Biochemist: Which surface of the target does this 87-residue minibinder cover? The target is a NIPSNAP domain-containing protein from an Actinomycetes bacterium.

Target sequence: MAQVWEVWKCDAYEKTTDADARTRLKDFVKDLRVATGAEVKVMSGWYGEDSSFVILVQHGSFEDFGKSAAKIFSDKNWESQNAERQKNPKIQWKSGGTWVEEEI

Starting binder: NAYKKVARIIRFLIEAYFSGNDGEDYDEEFDDEIEEVFDSDDDLSPVREIVKQIKKALKKGGGDSKASKLVLKFADKILAKIDELEQ

This is the structural model for those sequences.
């Protein structure tokens, strides 16, 4: 089955330093890896990008993406940390997308 | 083809969960995506099933936060729309 990549784009929240945003993003990605077990890559934008950061999450299939979503939604630690993050936002989420690897 | 529609729904619900944003613009964007899913498919069973599973997962995870309630709101809108379209 073709690999499926979920792309999550974000910026630092208004009046948030890059250092604070990166610290929050590091914690967010740690929680994502723990909850899902998925392979996660994080990139920062340098030129011509529409976001400061991109999180790439790799899944073995659409089914694996669905399982990862269920793990996120059912994770009590995630629920607690997500609520805490929203009390003092450091990351502004933007549109991303779903990409499927092509065998070319 | 059904996988693309399911993935779009999952992704929008996750985005709502991550942001907790209940602004009018986000509601409109969600409604637009739902309209695209329904416009291109006459088999909504996979979408209905995944949305039900997401609701169950949220309740298992606690489901009491503002973000969780937002996701539940959108999940209910999707199920209501499917019910409307299926008579």
């Amino acid at each position: 089955m073709a690999q499926v990549w979920e792309v999550w784009k974000c910026d630092a929240y208004e009046k948030t330093t890059d250092a604070d945003a990166r610290t929050r993003l590091k914690d967010f990605v740690k929680d994502l890896r723990v909850a899902t077990g998925a392979e996660v890559k994080v990139m920062s934008g340098w030129y011509g990008e529409d976001s400061s950061f991109v999180i790439l999450v790799q899944h073995g299939s659409f089914e694996d993406f669905g399982k990862s979503a269920a793990k996120i939604f059912s994770d009590k630690n995630w629920e607690s940390q997500n609520a805490e993050r929203q009390k003092n936002p450091k990351i502004q989420w933007k549109s991303g997308g779903t990409w499927v690897e092509e065998e070319i | 083809n059904a996988y693309k529609k399911v993935a779009r729904i999952i992704r929008f619900l996750i985005e709502a969960y991550f942001s907790g944003n209940d602004g009018e613009d986000y509601d409109e964007e969600f409604d637009d995506e739902i309209e695209e899913v329904f416009d291109s498919d006459d088999d909504l069973s996979p979408v209905r099933e995944i949305v039900k599973q997401i609701k169950k997962a949220l309740k298992k995870g606690g489901g009491d936060s503002k973000a969780s309630k937002l996701v539940l709101k959108f999940a209910d809108k999707i199920l209501a729309k499917i019910d409307e379209l299926e008579q």

Structural biologist: A largely aromatic one, with target Trp8 and Trp93 on strands and Phe28, Phe62, Phe65, Phe73 and Trp78 on helices. The binder's first helix lays Ile10, Ile14, Tyr17 and Phe18 across it, while its third and fourth helices meet target Phe73 and the loop between them hydrogen-bonds to target Glu79. All structures and binding effects here are computed from models of the complex, not measured.

Biochemist: Is the first step, Ile14Phe/Ser68His, expected to increase affinity?

Structural biologist: No, a large decrease is expected. Binder Ile14 sits against target Trp8, Phe65, Ala69 and Phe73, and Ser68, on the fourth helix, hydrogen-bonds to target Glu79. The mutant cannot be placed reliably. Crowding by the larger rings is plausible, but either mutation could be responsible.

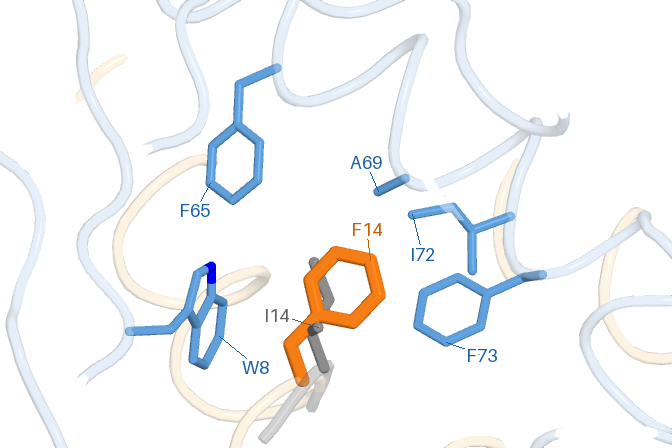
Ile14Phe, with the old side chain gray, the new one orange, and target Trp8, Phe65, Ala69, Ile72 and Phe73 blue. Only one of the repeated predictions is pictured each time, with dashes for its possible hydrogen bonds; some don't hold up in repeat predictions, and the text doesn't count them.

Biochemist: True or false: Ala7Arg/Ile14Lys would boost affinity.

Structural biologist: False; predicted affinity goes down. Binder position 7, on the first helix, touches target Phe62 either way. Lys14 loses target Phe65 and Ala69 and takes over binder Arg11's salt bridge to target Glu6. A charge probably suits this hydrophobic spot poorly, though the mutations aren't separated.

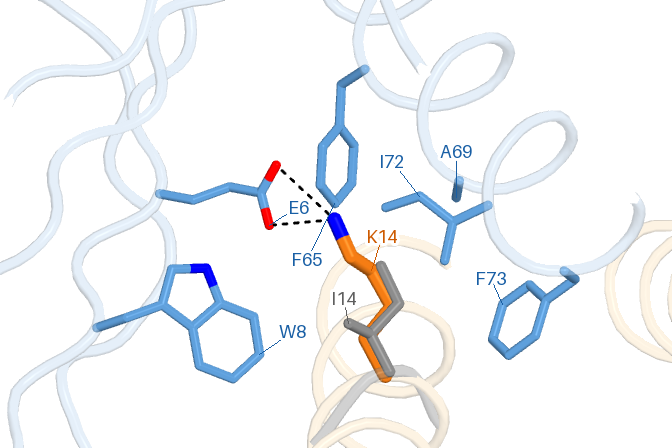
Ile14Lys among target Glu6, Trp8, Phe65 and Phe73.

Biochemist: I'm worried Tyr17Met/Phe18Val might wreck binding. Should I be?

Structural biologist: Yes, binding is predicted to worsen sharply. Binder Tyr17 lies against target Ile72, Phe73 and Trp78 and hydrogen-bonds to Glu79; of these, methionine keeps only Phe73. Valine retains Phe18's contacts with target Phe28 and Trp93 but misses Trp8 and Trp78. Together they probably leave the aromatic surface underfilled.

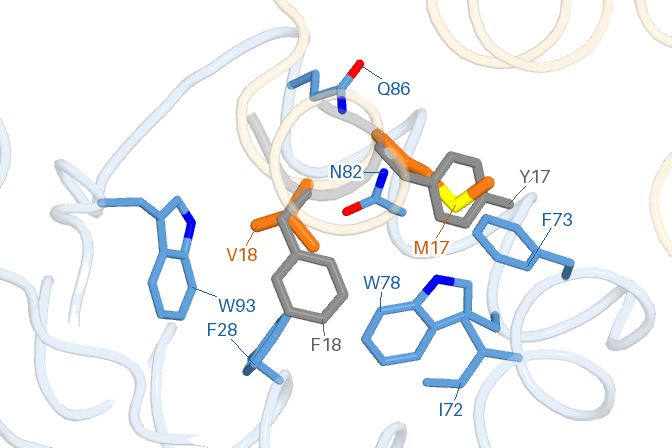
Tyr17Met/Phe18Val with target Phe28, Phe73, Trp78 and Trp93.

Biochemist: Could you tell me how binding shifts, if at all, with Tyr17Ile/Gly20Tyr?

Structural biologist: It shifts far downward in the prediction. The binder loses Tyr17's ring and hydroxyl, while Gly20, a loop residue grazing target Gln86, becomes bulky and less flexible. No dependable bound arrangement emerges, so contacts cannot settle the cause.

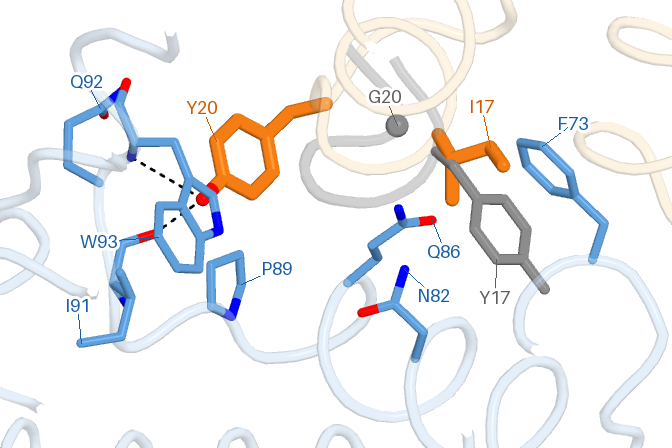
Tyr17Ile/Gly20Tyr with target Phe73, Asn82, Gln86 and Trp93.

Biochemist: Is Ala67Leu expected to raise affinity?

Structural biologist: No, a large drop is expected. Ala67, on the binder's fourth helix, only brushes target Asn82 and Gln86. With leucine, binder Tyr17 loses its hydrogen bonds to target Glu79 and Gln86, and binder Ala57 leaves target Phe73. Despite some new contacts elsewhere, the bulk seems to unsettle neighboring interactions.

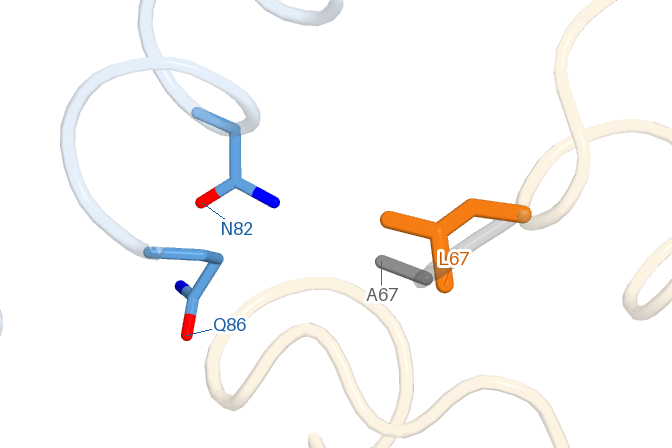
Ala67Leu beside target Asn82 and Gln86.

Biochemist: True or false: Phe18Arg would strengthen binding.

Structural biologist: False; computed affinity falls steeply. Binder Phe18 nestles among target Trp8, Phe28, Trp78 and Trp93. The arginine variant has no trustworthy placement, but I infer that this aromatic pocket favors a nonpolar ring over a charge that is costly to bury.

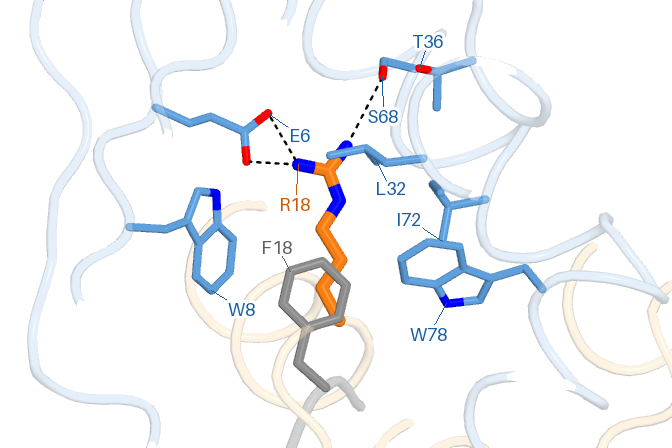
Phe18Arg with target Glu6, Trp8, Leu32, Ile72 and Trp78.

Biochemist: Should I worry that Tyr3Asp might ruin binding?

Structural biologist: No, it is predicted to enhance it, and this mutant becomes the parent sequence for the next step. Both side chains, near the start of the binder's first helix, touch target Phe62, so contacts don't explain the gain. Aspartate often stabilizes a helix's amino end, which is one possibility.

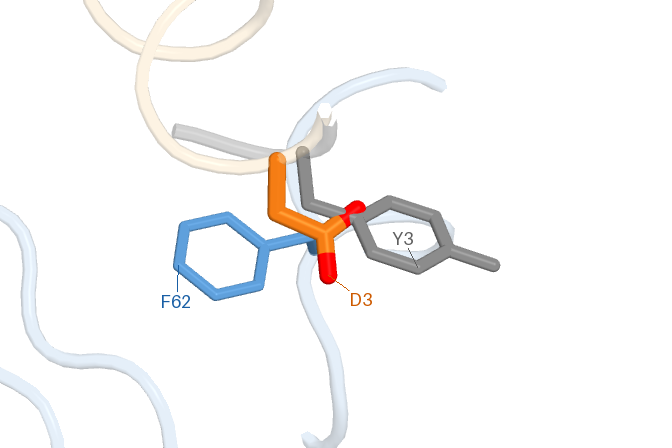
Tyr3Asp beside target Phe62.

Biochemist: How does binding shift, if at all, with Arg11Lys/Ala67Glu?

Structural biologist: Strongly downward, by prediction. Lysine lacks binder Arg11's salt bridge to target Glu6 and its hydrogen bonds to the backbone of target Val7 and Gly97. Glu67 presses against target Gln86, and binder Tyr17's backbone bond to Gln86 disappears, as with Ala67Leu. Bulk at 67 is therefore a suspect, though not isolated here.

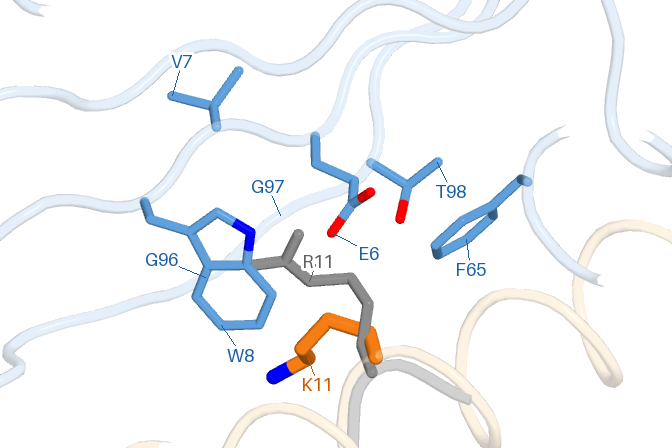
Arg11Lys with target Glu6, Val7, Trp8 and Gly97.

Biochemist: Is Ile14Leu/Asn21Arg expected to increase affinity?

Structural biologist: Yes, an increase is expected, and both join Tyr3Asp in the parent sequence. Leucine keeps isoleucine's partners and adds target Ile72, while binder loop position 21 makes no lasting contact before or after. A better hydrophobic fit is plausible, but arginine could contribute indirectly.

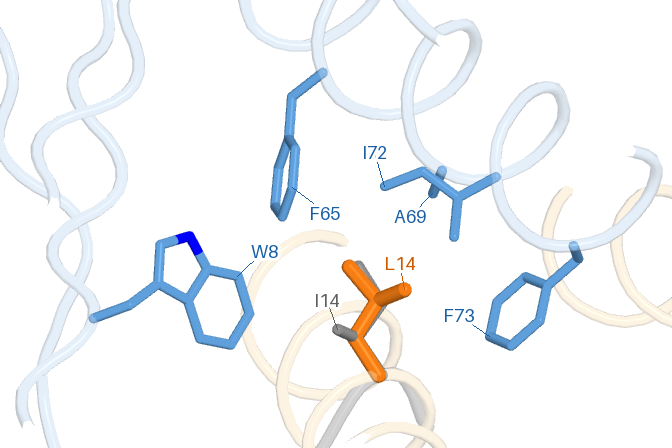
Ile14Leu among target Trp8, Phe65, Ala69, Ile72 and Phe73.

Biochemist: True or false: Lys60Tyr/Ser68Lys would boost affinity.

Structural biologist: False; predicted affinity stays about level, so neither is kept. Position 60, on the binder's third helix, trades contact with target Ser74 for a backbone hydrogen bond to Lys76. Binder Lys68 rests against target Glu79 where serine made a hydrogen bond. These exchanges may be minor or may cancel.

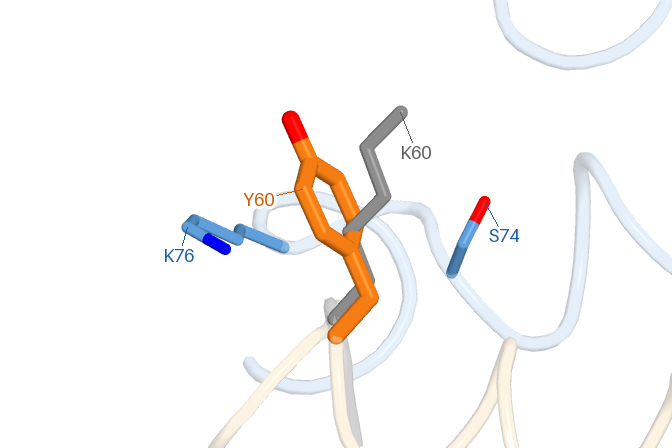
Lys60Tyr near target Ser74 and Lys76.

Biochemist: I'm worried Arg11Thr/Gly61Ser might wreck binding. Should I be?

Structural biologist: No, modelled binding hardly changes, and the parent sequence stands. Threonine gives up the salt bridge to target Glu6 and the bonds to Val7 and Gly97. Ser61, on the binder's third helix, gains a hydrogen bond to target Phe73's backbone. Either arginine's polar contacts are dispensable or serine compensates.

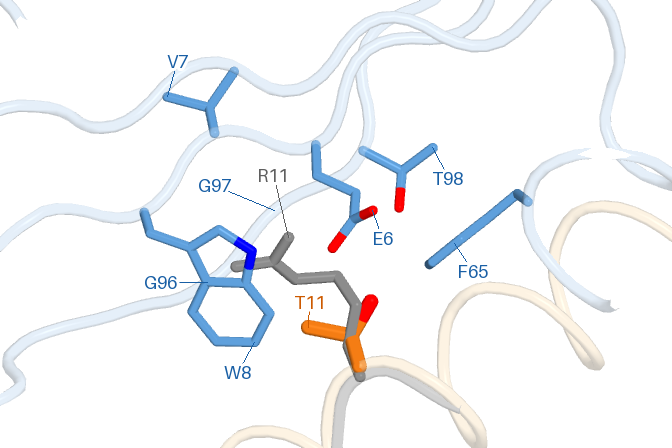
Arg11Thr with target Glu6, Val7, Trp8 and Gly96.

Biochemist: Can you tell me whether binding shifts with Ser19Asp/Gly61Ser?

Structural biologist: No real shift is predicted, so neither is adopted. Position 19, on the binder's first helix, only skims target Gln86 and Trp93 either way. Where glycine made glancing contact, Ser61 again bonds to target Phe73's backbone and meets Ser74. An added hydrogen bond need not bring a net gain.

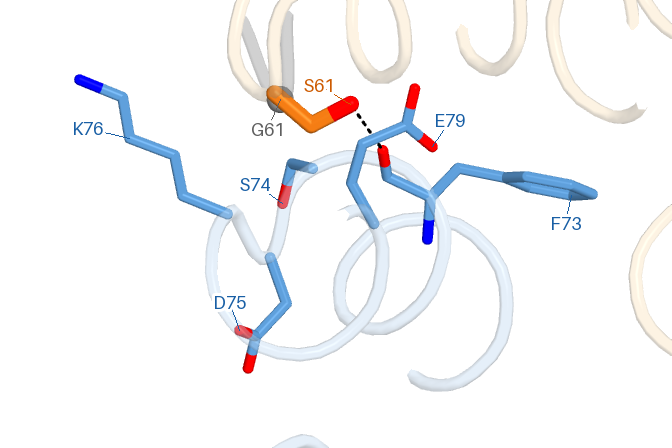
Gly61Ser beside target Phe73, Ser74 and Glu79.

Biochemist: Would you expect Glu15Trp to increase affinity?

Structural biologist: No; essentially no change is expected, and glutamate stays. Glu15, on the binder's first helix, leans on target Trp8, whereas tryptophan merely grazes Trp8, Trp93 and Lys94. The larger ring apparently finds nowhere snug to sit.

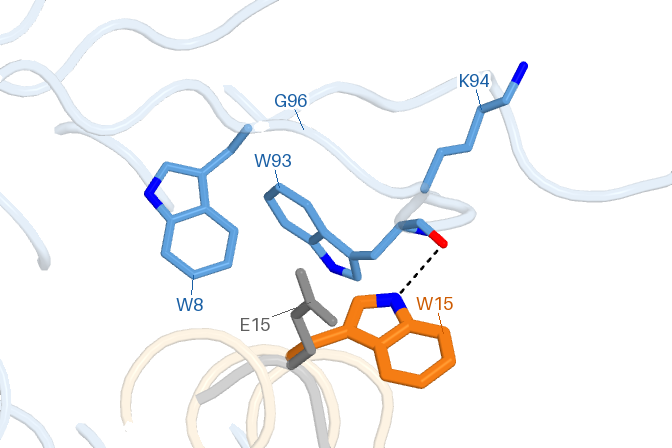
Glu15Trp near target Trp8, Trp93 and Lys94.

Biochemist: True or false: Ser65Thr would improve affinity.

Structural biologist: False; computed affinity holds roughly steady, and serine remains. Threonine preserves this binder loop residue's hydrogen bonds to target Glu79 and adds packing against Glu79 and Ala83. Glu79 also gains a bond from binder Gly63 and loses Tyr17's, which looks like an even trade.

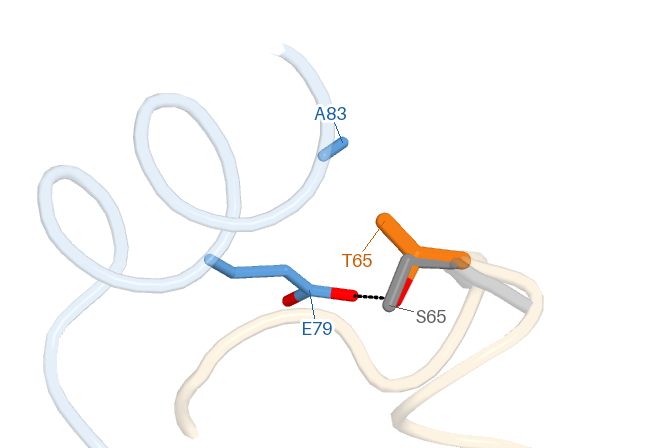
Ser65Thr with target Glu79 and Ala83.

Biochemist: Should I be concerned that Ala67Ser might spoil binding?

Structural biologist: No, it is predicted to leave binding much the same, and it isn't carried forward. Serine turns a faint contact with target Gln86 into a hydrogen bond. Compared with the leucine and glutamate variants, this suggests the position needs to stay small.

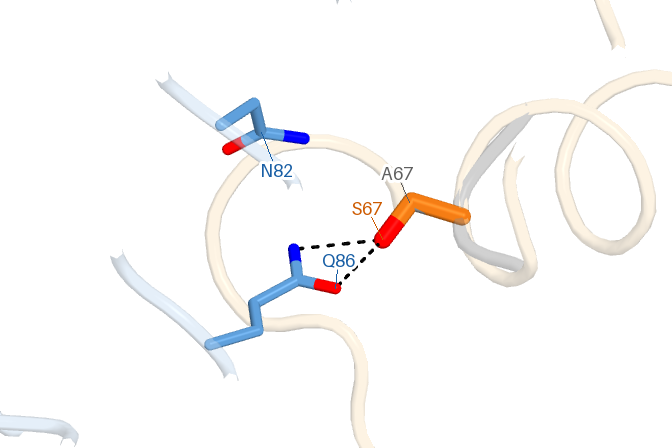
Ala67Ser beside target Asn82 and Gln86.

Biochemist: How does binding shift, if at all, with Tyr17Asn/Ile54Tyr?

Structural biologist: It shifts upward in the prediction, and both enter the parent sequence. Asn17 gives up tyrosine's packing against target Ile72 and Trp78 and its bond to Glu79, but its amide hydrogen-bonds to Trp78 and Asn82. On the binder's third helix, Ile54 touches just target Phe73; tyrosine also covers Ala69 and Ala70 and bonds to Gly66's backbone. Either mutation may drive the gain, which comes despite binder Arg11 losing its salt bridge.

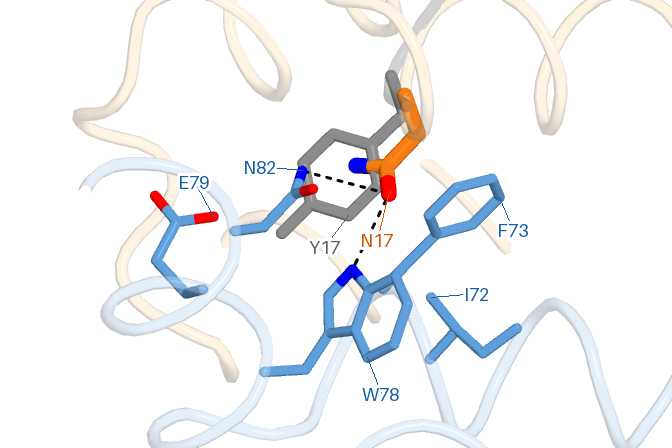
Tyr17Asn among target Ile72, Phe73, Trp78, Glu79 and Asn82.

Biochemist: Is Lys60Arg expected to increase affinity?

Structural biologist: No; little change is expected, so lysine stays. Binder Lys60 lies against target Ser74, while arginine only brushes Ser74 and Lys76. As the earlier tyrosine variant also suggests, this position seems permissive.

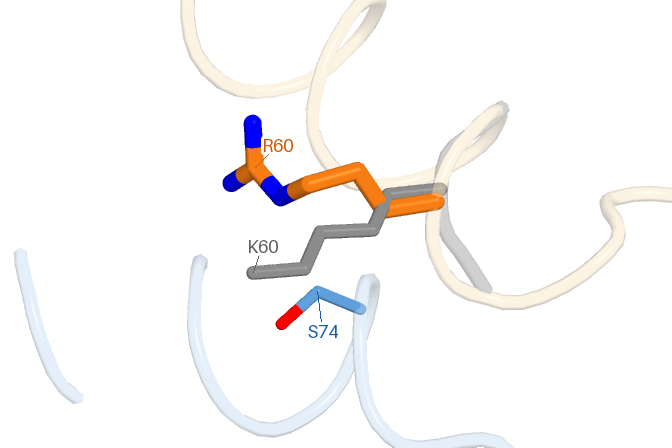
Lys60Arg next to target Ser74.

Biochemist: True or false: Phe18Tyr/Tyr54Glu would boost affinity.

Structural biologist: False; predicted affinity drops a long way. Binder Tyr18 keeps its aromatic neighbors but loses target Ile72 and the backbone bond to Trp93. Glu54 retains the packing, bonding to target Ala70's backbone instead of Gly66's. Those modest changes don't fully explain the drop; burying a hydroxyl, a charge or both may be the cost.

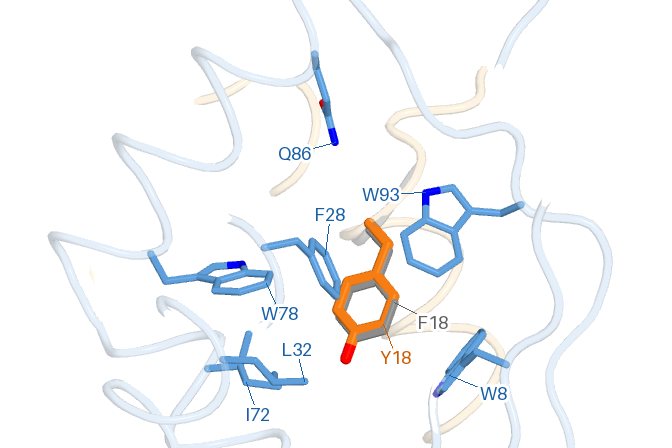
Phe18Tyr among target Trp8, Phe28, Ile72, Trp78 and Trp93.

Biochemist: Which design comes out best overall?

Structural biologist: The one carrying Tyr3Asp/Ile14Leu/Tyr17Asn/Asn21Arg/Ile54Tyr. It is predicted to bind far better than the start, with a confidently modelled interface.

Final binder: NADKKVARIIRFLLEANFSGRDGEDYDEEFDDEIEEVFDSDDDLSPVREIVKQYKKALKKGGGDSKASKLVLKFADKILAKIDELEQ

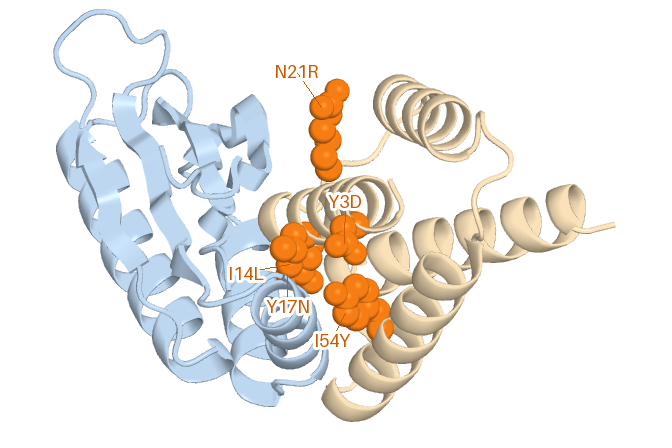
The final complex, with the target pale blue, the binder pale orange and the changed side chains as orange spheres.

Biochemist: So what does this target want from a binder?

Structural biologist: The predictions favor a nonpolar center: phenylalanine at binder position 18, in the pocket of target Trp8, Phe28, Trp78 and Trp93, and an aliphatic residue such as leucine at 14. Beside these, they favor the binder pair Asn17 and Tyr54, combining hydrogen bonds with packing around target Phe73. The binder's loop at 63 to 65, with Ser68, supplies hydrogen bonds to target Glu79. Aspartate is preferred to tyrosine at binder position 3, while Arg21's contribution is unresolved.

On the binder, the predictions argue against charge at 18 and anything bulky at 67. Less certainly, because the mutations come in pairs, they disfavor a ring or charge at 14, methionine or isoleucine at 17, valine or tyrosine at 18, and glutamate at 54. Positions 15, 19, 60 and 61 appear tolerant of the changes tried, and Arg11's salt bridge seems optional.